The target was ferredoxin, a small iron-sulfur protein that carries electrons; the chain shown may be one domain of it. Its sequence was: MLKIIHYRNKCIGCGVCIEHTPDCWFIDLDGKARLKGSMKKKDFYVRDVTQVEVAENEQAAKDCPVKIIKVLK

The site combined three surfaces: a loop and helix from Ile12 to His20, a stretch from Pro22 through the strand Phe26-Asp28 to Leu29, and a second patch from Lys62 to Lys67. It therefore offered greasy side chains, exposed backbone, and acidic groups at Glu19, Asp28 and Asp63.

The binder was an antibody Fv, with a heavy variable domain (VH) and a light one (VL), each numbered sequentially along its own chain. The starting pair was: VH: EVQLVESGGGLVQPKGSLKLSCAASGFTFSNYIMNWVRQAPGKGLEWVARIYSSEGVIVTYYADSVKDRFTISRDDSQSMLYLQMNNLKTEDTAMYYCVRGFNPYWGQGTSVTVSS VL: DIQMTQSPASLSASVGETVTITCRASGNVLNALAWFQQKQGKSPQLLVYNANSLADGVPSRFSGSGSGTQYSLKINSLQPEDFGSYYCQHYYGVPWTFGGGTKLEIK

The two are predicted to dock like this:
């Protein structure tokens, strides 16, 4: 099952993920990025994704300065 | 292609007002964080203001040097970014750049001169 | 707010030399640091992001390094097109702040 994990508490609000795939990400009112449609777990947010979303988010994960986006295949 | 074109710069007297515009094209403007950055003649770069939309709610941030004098705004339906500058001072003299996001696209800039 | 102290303010060098420009941040910026080149009369252009990642199309003679509060841009084997101004910038939250710049001139 293809998933994206985001350790949102560590987000610095740089907006890099939005630059890669604004269909998946937005900046919330607290100045941090949020993965659209993600479900909160204890320490992270998670959402199932399509194959197209995986490719776009691999670039977002690579360029995240704090390395808090994980793509699970 | 992403394009950012600033306009509205010019010569203005101290305590005057001026409104800068930035026309954006080549991307879905409403999805992106937008900024103004300025550069005084022969000087370094200074971030001025940031704006983004969070599900219809506008969020803004300002540098201390311009707070309460400048207002950043956007019209997402027309893909326009604005900077309303009031109570201008000679130290506001600069080239003003429209900047998208972080992997940045910069406009060409518009020049503002505040002089008596 | 995090302040960036960039040095040197100006630097004269010959084609073929290697130069290093440094930035010190007043607080940890967690590698959220970029370097820009600015030619006279032009907008800044991104060289390096995330402290050590080279932007697309930038020659490999440019490299970034550092972590925490101390960062450097190194230019190996200077070319005529490398003369201009250089700025560091952090993007660890707002406000963004830039270093004061380094003017790199031909000797």
């Amino acid at each position: 099952m293809l998933k994206i994990i985001h350790y949102r508490n560590k987000c610095i609000g740089c907006g890099v993920c939005i630059e890669h795939t604004p269909d998946c990400w937005f900046i919330d009112l607290d100045g941090k990025a949020r993965l659209k449609g993600s479900m909160k777990k204890k320490d992270f947010y998670v959402r199932d994704v399509t194959q197209v979303e995986v490719a776009e988010n691999e670039q977002a994960a690579k360029d995240c300065p704090v390395k808090i986006i994980k793509v699970l295949k | 292609e992403v394009q950012l074109v600033e306009s509205g710069g010019g010569l203005v007297q101290p305590k005057g007002s001026l409104k800068l515009s930035c026309a954006a094209s080549g991307f879905t403007f409403s999805n992106y964080i937008m900024n103004w950055v300025r550069q005084a003649p022969g000087k370094g770069l200074e971030w001025v203001a940031r704006i983004y939309s969070s599900e219809g709610v506008i969020v803004t941030y300002y540098a201390d040097s311009v707070k309460d004098r400048f207002t950043i705004s956007r019209d997402d339906s027309q893909s326009m970014l604005y900077l309303q500058m009031n109570n201008l001072k000679t130290e506001d003299t600069a080239m003003y750049y429209c900047v998208r996001g972080f992997n940045p696209y910069w406009g060409q800039g518009t020049s503002v001169t505040v002089s008596s | 707010d995090i302040q960036m102290t960039q040095s040197p303010a100006s630097l004269s060098a010959s084609v073929g030399e290697t130069v290093t420009i440094t930035c010190r941040a007043s607080g940890n910026v967690l590698n959220a640091l970029a370097w820009f080149q600015q030619k006279q009369g032009k907008s800044p252009q991104l060289l390096v992001y995330n402290a050590n990642s080279l932007a697309d199309g930038v020659p490999s003679r440019f490299s970034g390094s550092g972590s925490g509060t101390q960062y450097s841009l190194k230019i190996n084997s200077l070319q005529p097109e490398d003369f201009g101004s250089y700025y560091c910038q952090h993007y660890y939250g707002v406000p963004w702040t830039f270093g004061g710049g380094t003017k790199l001139e031909i000797k």

Structures and binding outcomes alike were computed from predicted interfaces; nothing here has been measured.

In the starting model, VH covered the helix and strand. Tyr32 packed on Ile18, Glu19 and Pro22, Tyr52 on Ile27, and Phe102 on Val16, while Arg100 formed a salt bridge with Glu19. VL covered the second patch, with Tyr49 and Asn50 at Asp63 and Ala32 against Pro65. Each variant below was compared with the parent, meaning the best design so far.

The first variant carried three VH substitutions, p.Tyr32Arg in CDR-H1 and p.Asn103Leu and p.Pro104Arg in CDR-H3. Its predicted affinity was higher, and it became the parent. Tyr32 had only packed on the target; Arg32 kept Pro22 and added a salt bridge and a backbone hydrogen bond at Glu19. A positive side chain facing an acidic one probably helped, although Leu103 and Arg104, which made no steady target contact, came along with it and the shares cannot be separated.

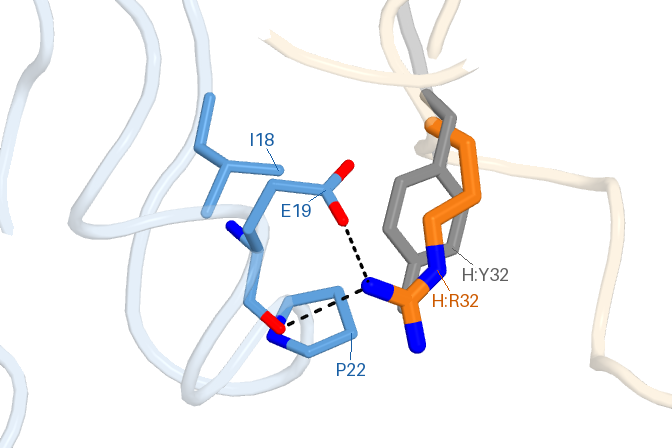
Close-up of p.Tyr32Arg in VH, with the old side chain in gray, the new one in orange and target residues Ile18, Glu19 and Pro22 in blue. Dashes in these pictures mark polar contacts in a single prediction; the text goes by what most predictions agree on, which may be fewer bonds.

Next came p.Arg50Leu in CDR-H2 of VH, with p.Asn50Met in CDR-L2 and p.Tyr92Asp in CDR-L3 of VL. This variant is predicted to bind far more weakly, so the parent stayed. In the parent, VH Arg50 hydrogen-bonded to the backbone of Gly13, VL Asn50 did the same at Asp63 while packing on Pro65, and Tyr92 packed on Ile12. The variant's pose was too uncertain to read new contacts. One likely factor is that Leu50 and Met50 cannot make the side-chain hydrogen bonds they replaced.

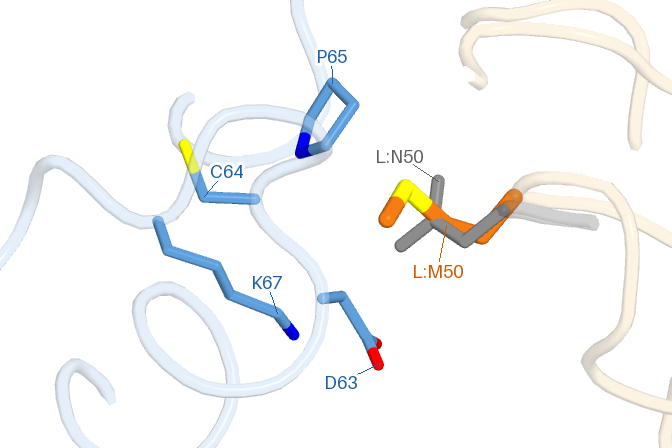
Close-up of p.Asn50Met in VL, with target residues Asp63, Cys64, Pro65 and Lys67.

A single substitution followed, p.Tyr49Ala, at a VL framework position beside CDR-L2. Predicted affinity was far lower, and the parent was kept. Tyr49 had both packed on Asp63 and hydrogen-bonded to it; Ala49 reached nothing steadily. The small side chain was probably too short to cover Asp63, and here no other substitution shared the blame.

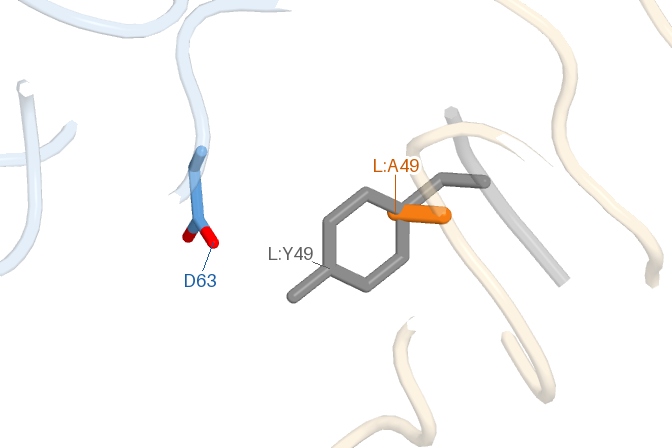
Close-up of p.Tyr49Ala in VL, with target residue Asp63.

Another single substitution was p.Ser53Glu, in CDR-H2 of VH. The variant is predicted to bind more tightly than its parent, and it took over that role. Ser53 had touched nothing steadily, and Glu53 came only marginally near Ile27. Around it, Asn31 regained Pro22, Arg32 added a hydrogen bond to the backbone of Ile18, and Tyr52 regained one to the backbone of Asp28, while some packing by Ile33 and Tyr52 was lost. The gain came with this one substitution, but its own contacts do not explain it.

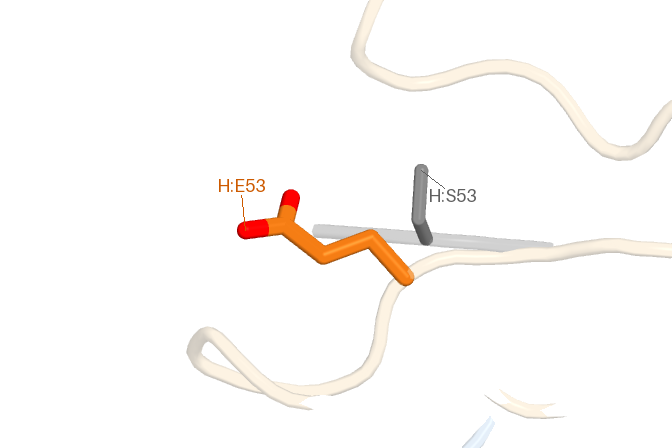
Close-up of p.Ser53Glu in VH, with no target residue near enough to be drawn.

Then three larger aromatic side chains went in together: p.Glu55Trp in CDR-H2 and p.Phe102Trp in CDR-H3 of VH, and p.Asn50Tyr in CDR-L2 of VL. Predicted affinity fell a long way, and the parent remained. Glu55 had packed on Phe26, though close to the like-charged Asp28; Phe102 had packed on Val16; Asn50 had held the backbone of Asp63 and packed on Pro65. With no dependable pose for the variant, its contacts stay unknown. Added bulk at three contact points may have been hard to fit, but no single substitution can be blamed.

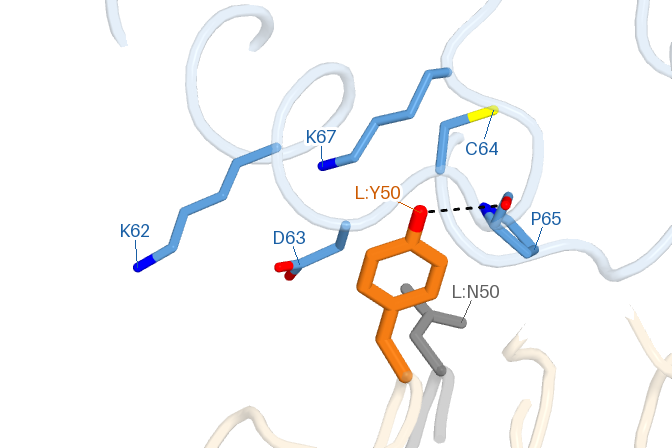
Close-up of p.Asn50Tyr in VL, with target residues Lys62, Asp63, Cys64, Pro65 and Lys67.

The following variant changed VH alone, with p.Ser54Asp in CDR-H2 and p.Gly101Trp and p.Phe102Asp in CDR-H3. It is predicted to bind much more weakly, and the parent stood. Ser54 had hydrogen-bonded to the backbone of Ile27 and Leu29 and packed on Asp28 and Leu29. Gly101 had made only a marginal approach to Glu19, and Phe102 had packed on Val16. The new arrangement was not predicted reliably. Asp102 would have set a charge against greasy Val16, a plausible part of the loss.

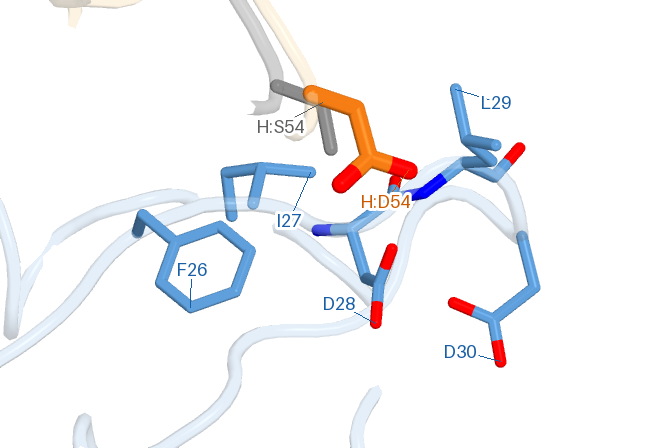
Close-up of p.Ser54Asp in VH, laid onto the parent's pose, with target residues Phe26, Ile27, Asp28, Leu29 and Asp30.

Position 32 of VH came up again with p.Arg32Met in CDR-H1, alongside p.Glu55Tyr in CDR-H2 and p.Asn50Phe in CDR-L2 of VL. Again predicted affinity was far lower, with no change of parent. Arg32 had been bound to Glu19 by a salt bridge and to the backbone of Ile18 and Glu19 by hydrogen bonds. Glu55 had lain on Phe26, and Asn50 had its usual place at Asp63 and Pro65. The variant's own contacts could not be trusted, but uncharged Met32 could not keep the salt bridge, which may account for some of the drop.

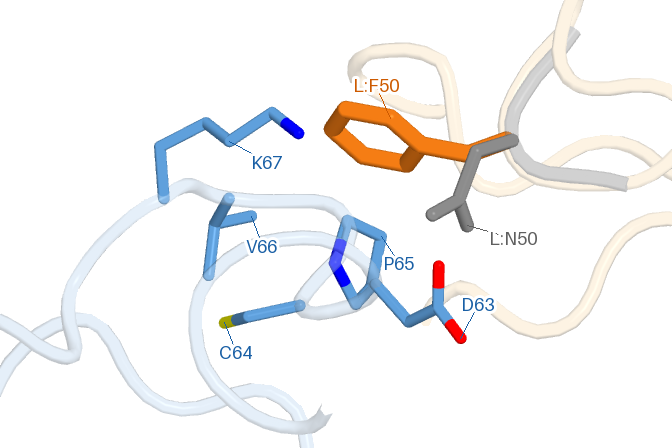
Close-up of p.Asn50Phe in VL, laid onto the parent's pose, with target residues Asp63, Cys64, Pro65, Val66 and Lys67.

In CDR-L3 of VL, p.Trp96Phe was tried alone. The variant is predicted to bind more weakly, a plain drop rather than a collapse, and the parent was retained. Trp96 had only grazed Cys14, and Phe96 had no steady contact. Meanwhile VH Arg50 moved its hydrogen bond from the backbone of Gly13 to that of Cys14, and Tyr52 lost its bond at Asp28. The loss of that bond may have contributed.

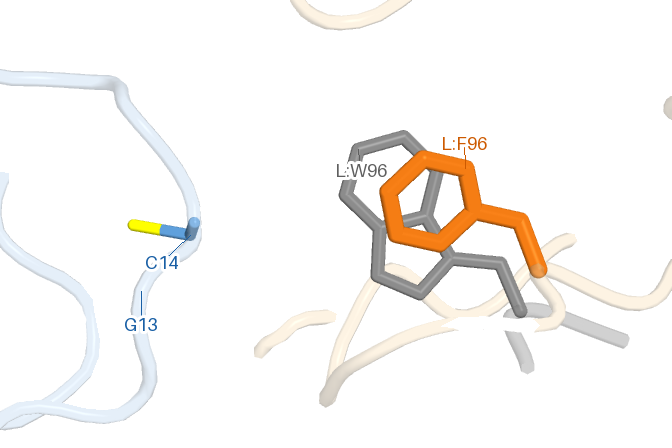
Close-up of p.Trp96Phe in VL, with target residues Gly13 and Cys14.

Another triple paired p.Arg32Ile in CDR-H1 of VH with p.Tyr49Trp in the framework and p.Tyr92Arg in CDR-L3 of VL. Its predicted affinity was far lower, and the parent held. This time the contacts could be read. Ile32 still packed on Pro22 but had lost every polar contact with Ile18 and Glu19. Trp49 packed on Val16 and Asp63 without the former hydrogen bond, and Arg92 stayed on Ile12. Losing the charge opposite Glu19 is the likeliest single factor, though the three were not separated.

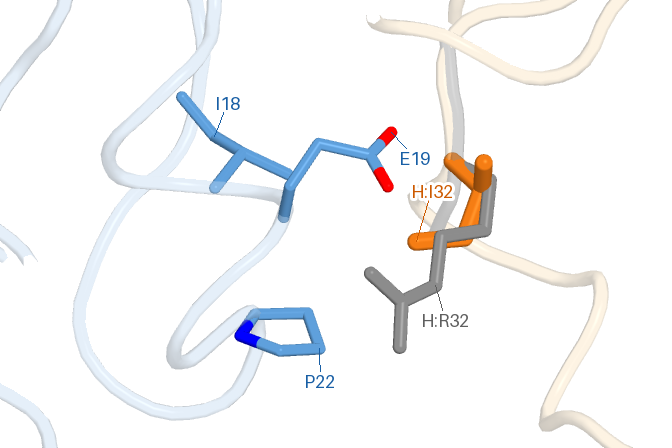
Close-up of p.Arg32Ile in VH, with target residues Ile18, Glu19 and Pro22.

The next variant had one substitution, p.Ala32Leu, in CDR-L1 of VL. It is predicted to bind far more weakly, leaving the parent in place. Ala32 had packed on Pro65; the variant gave no trustworthy pose. Since only this residue changed, the likely reason is that Leu32 was too large for the space beside Pro65.

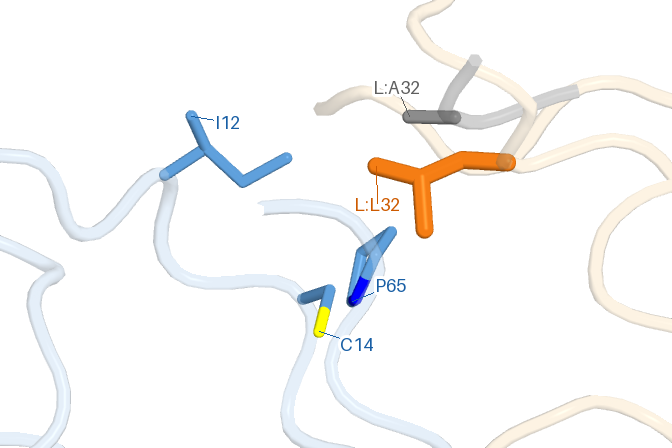
Close-up of p.Ala32Leu in VL, with target residues Ile12, Cys14 and Pro65.

Three more substitutions went in together: p.Tyr52Lys in CDR-H2 and p.Gly101Ser in CDR-H3 of VH, and p.Asn50Val in CDR-L2 of VL. Predicted affinity was much lower, and the parent did not change. Tyr52 had packed on Ile27 and hydrogen-bonded to the backbone of Asp28, Gly101 had come marginally near Glu19, and Asn50 had held Asp63. No reliable contacts could be read afterward. Val50 could not supply a side-chain hydrogen bond, which probably hurt, but the contributions remain mixed.

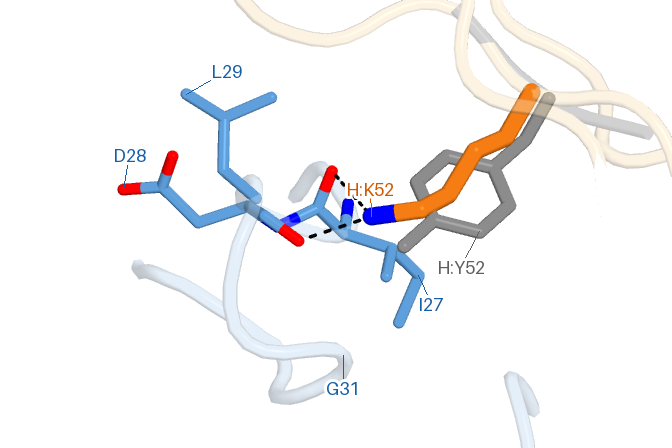
Close-up of p.Tyr52Lys in VH, with target residues Ile27, Asp28, Leu29 and Gly31.

A VL triple came next, with p.Tyr49Leu in the framework, p.Ser53Asn in CDR-L2 and p.Trp96Phe in CDR-L3. It is predicted to bind more tightly, and it became the new parent. Leu49 gave up the hydrogen bond but still packed on Asp63, Asn53 came marginally near Lys62 and Lys67, and Phe96 only grazed Cys14. In VH, Ile33 gained Ile18 and Arg50 gained the backbone of Cys14, while Tyr52 lost its bond at Asp28. Phe96 had lowered the prediction alone, so its effect evidently depended on context; the contacts do not show which partner mattered.

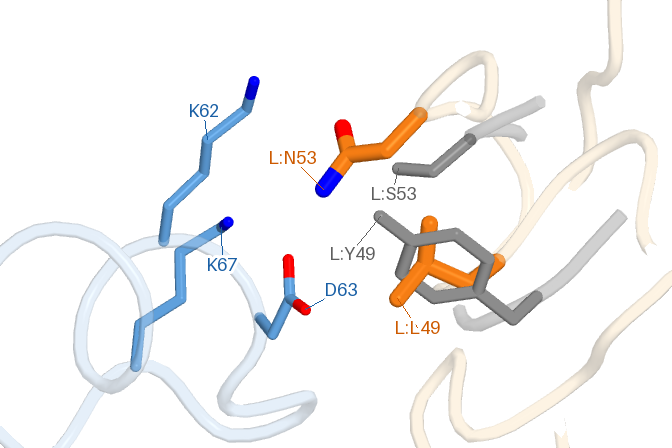
Close-up of p.Tyr49Leu and p.Ser53Asn in VL, with target residues Lys62, Asp63 and Lys67.

In CDR-H2 of VH, p.Val57Ala was tested alone. Predicted affinity was essentially unchanged, and the parent was kept. Val57 had packed on Leu29, and the smaller Ala57 made no steady contact. That packing probably contributed little.

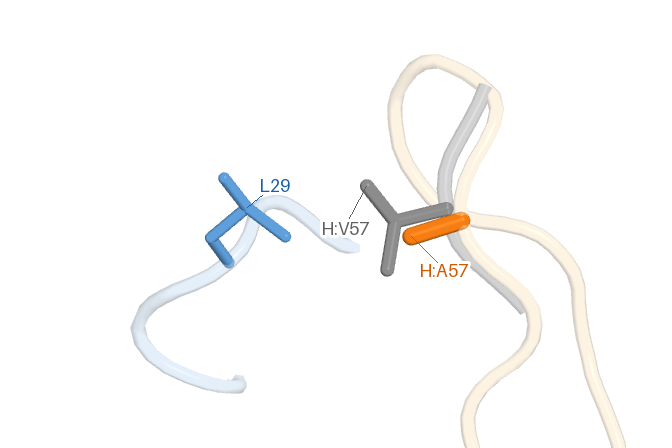
Close-up of p.Val57Ala in VH, with target residue Leu29.

The next single substitution was p.Leu103Ala, in CDR-H3 of VH. The variant is predicted to bind far more weakly, and the parent stayed. Leu103 itself had only grazed Val16, yet with Ala103 the neighboring Ile33 lost Ile18 and Phe102 lost Cys14. Leu103 may therefore have supported its neighbors through its greasy bulk more than it touched the target.

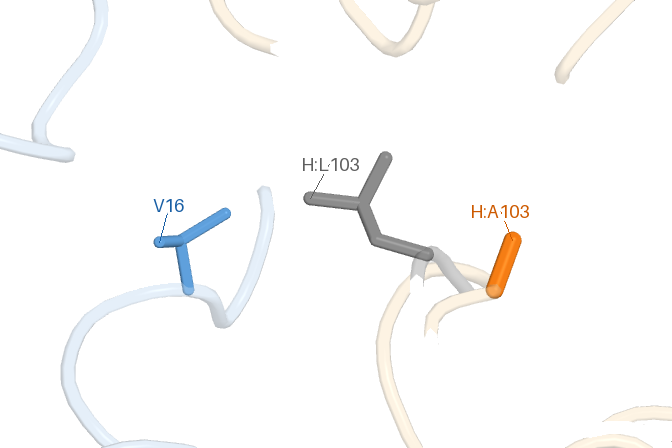
Close-up of p.Leu103Ala in VH, with target residue Val16.

Another variant combined p.Asn31Tyr in CDR-H1 and p.Arg104Lys in CDR-H3 of VH with p.Leu49Met in the VL framework. Its predicted affinity was about the same, so the parent was not replaced. Tyr31 had a looser hold on Pro22 than Asn31, and Lys104 only neared Asp63, where Arg104 had formed a salt bridge. Against that, Met49 packed on Val16 as well as Asp63, and the backbone of Gly101 hydrogen-bonded to Glu19. Those gains and losses may have offset one another.

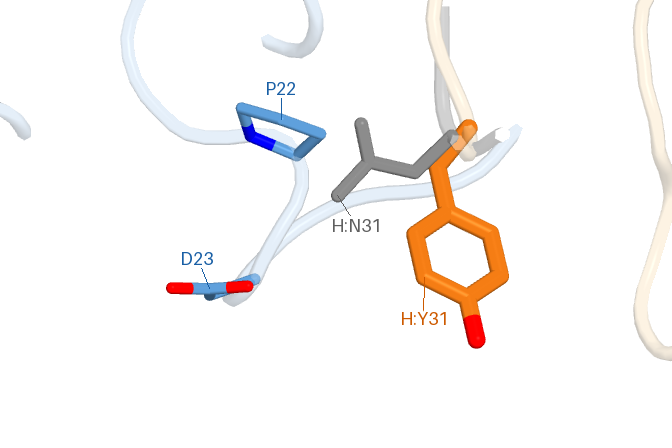
Close-up of p.Asn31Tyr in VH, with target residues Pro22 and Asp23.

The overall best was thus the variant that brought in Leu49, Asn53 and Phe96 in VL, on top of Arg32, Glu53, Leu103 and Arg104 in VH. Its predicted affinity was far higher than the starting design's. The final sequence was: VH: EVQLVESGGGLVQPKGSLKLSCAASGFTFSNRIMNWVRQAPGKGLEWVARIYESEGVIVTYYADSVKDRFTISRDDSQSMLYLQMNNLKTEDTAMYYCVRGFLRYWGQGTSVTVSS VL: DIQMTQSPASLSASVGETVTITCRASGNVLNALAWFQQKQGKSPQLLVLNANNLADGVPSRFSGSGSGTQYSLKINSLQPEDFGSYYCQHYYGVPFTFGGGTKLEIK

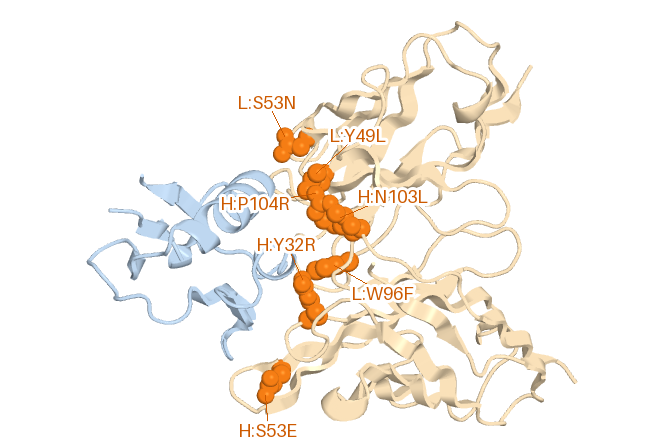
The whole final complex, with the target in pale blue, the binder in pale orange and the side chains that differ from the start as orange spheres.

What did this target want, as far as the predictions go? At Glu19 they favored positive charge: Arg32 and Arg100 of VH both bridged it in the final model, and Met or Ile at 32 accompanied large losses, though always with other substitutions. Along the strand they favored keeping Tyr52 on Ile27 and Ser54 on the backbone of Ile27 and Leu29. Glu55 packed on Phe26 despite nearby Asp28, but Trp and Tyr there appeared only in failing combinations.

Near Val16 and Cys14, a greasy Phe102 backed by Leu103 was favored, and cutting Leu103 to Ala was costly by itself. On the VL side, the predictions favored a compact Ala32 beside Pro65 and a polar Asn50 at the backbone of Asp63; Met, Tyr, Phe and Val at 50 all went with large losses, never in isolation. Position 49 needed enough side chain to cover Asp63: Ala failed alone, while Leu and Met were tolerated in company. Val57 could be trimmed with little predicted cost. The benefit of Glu53 was predicted clearly but remains unexplained. The main things to avoid were lost charge at Glu19, extra bulk beside Pro65, and a shortened side chain at VH 103 or VL 49.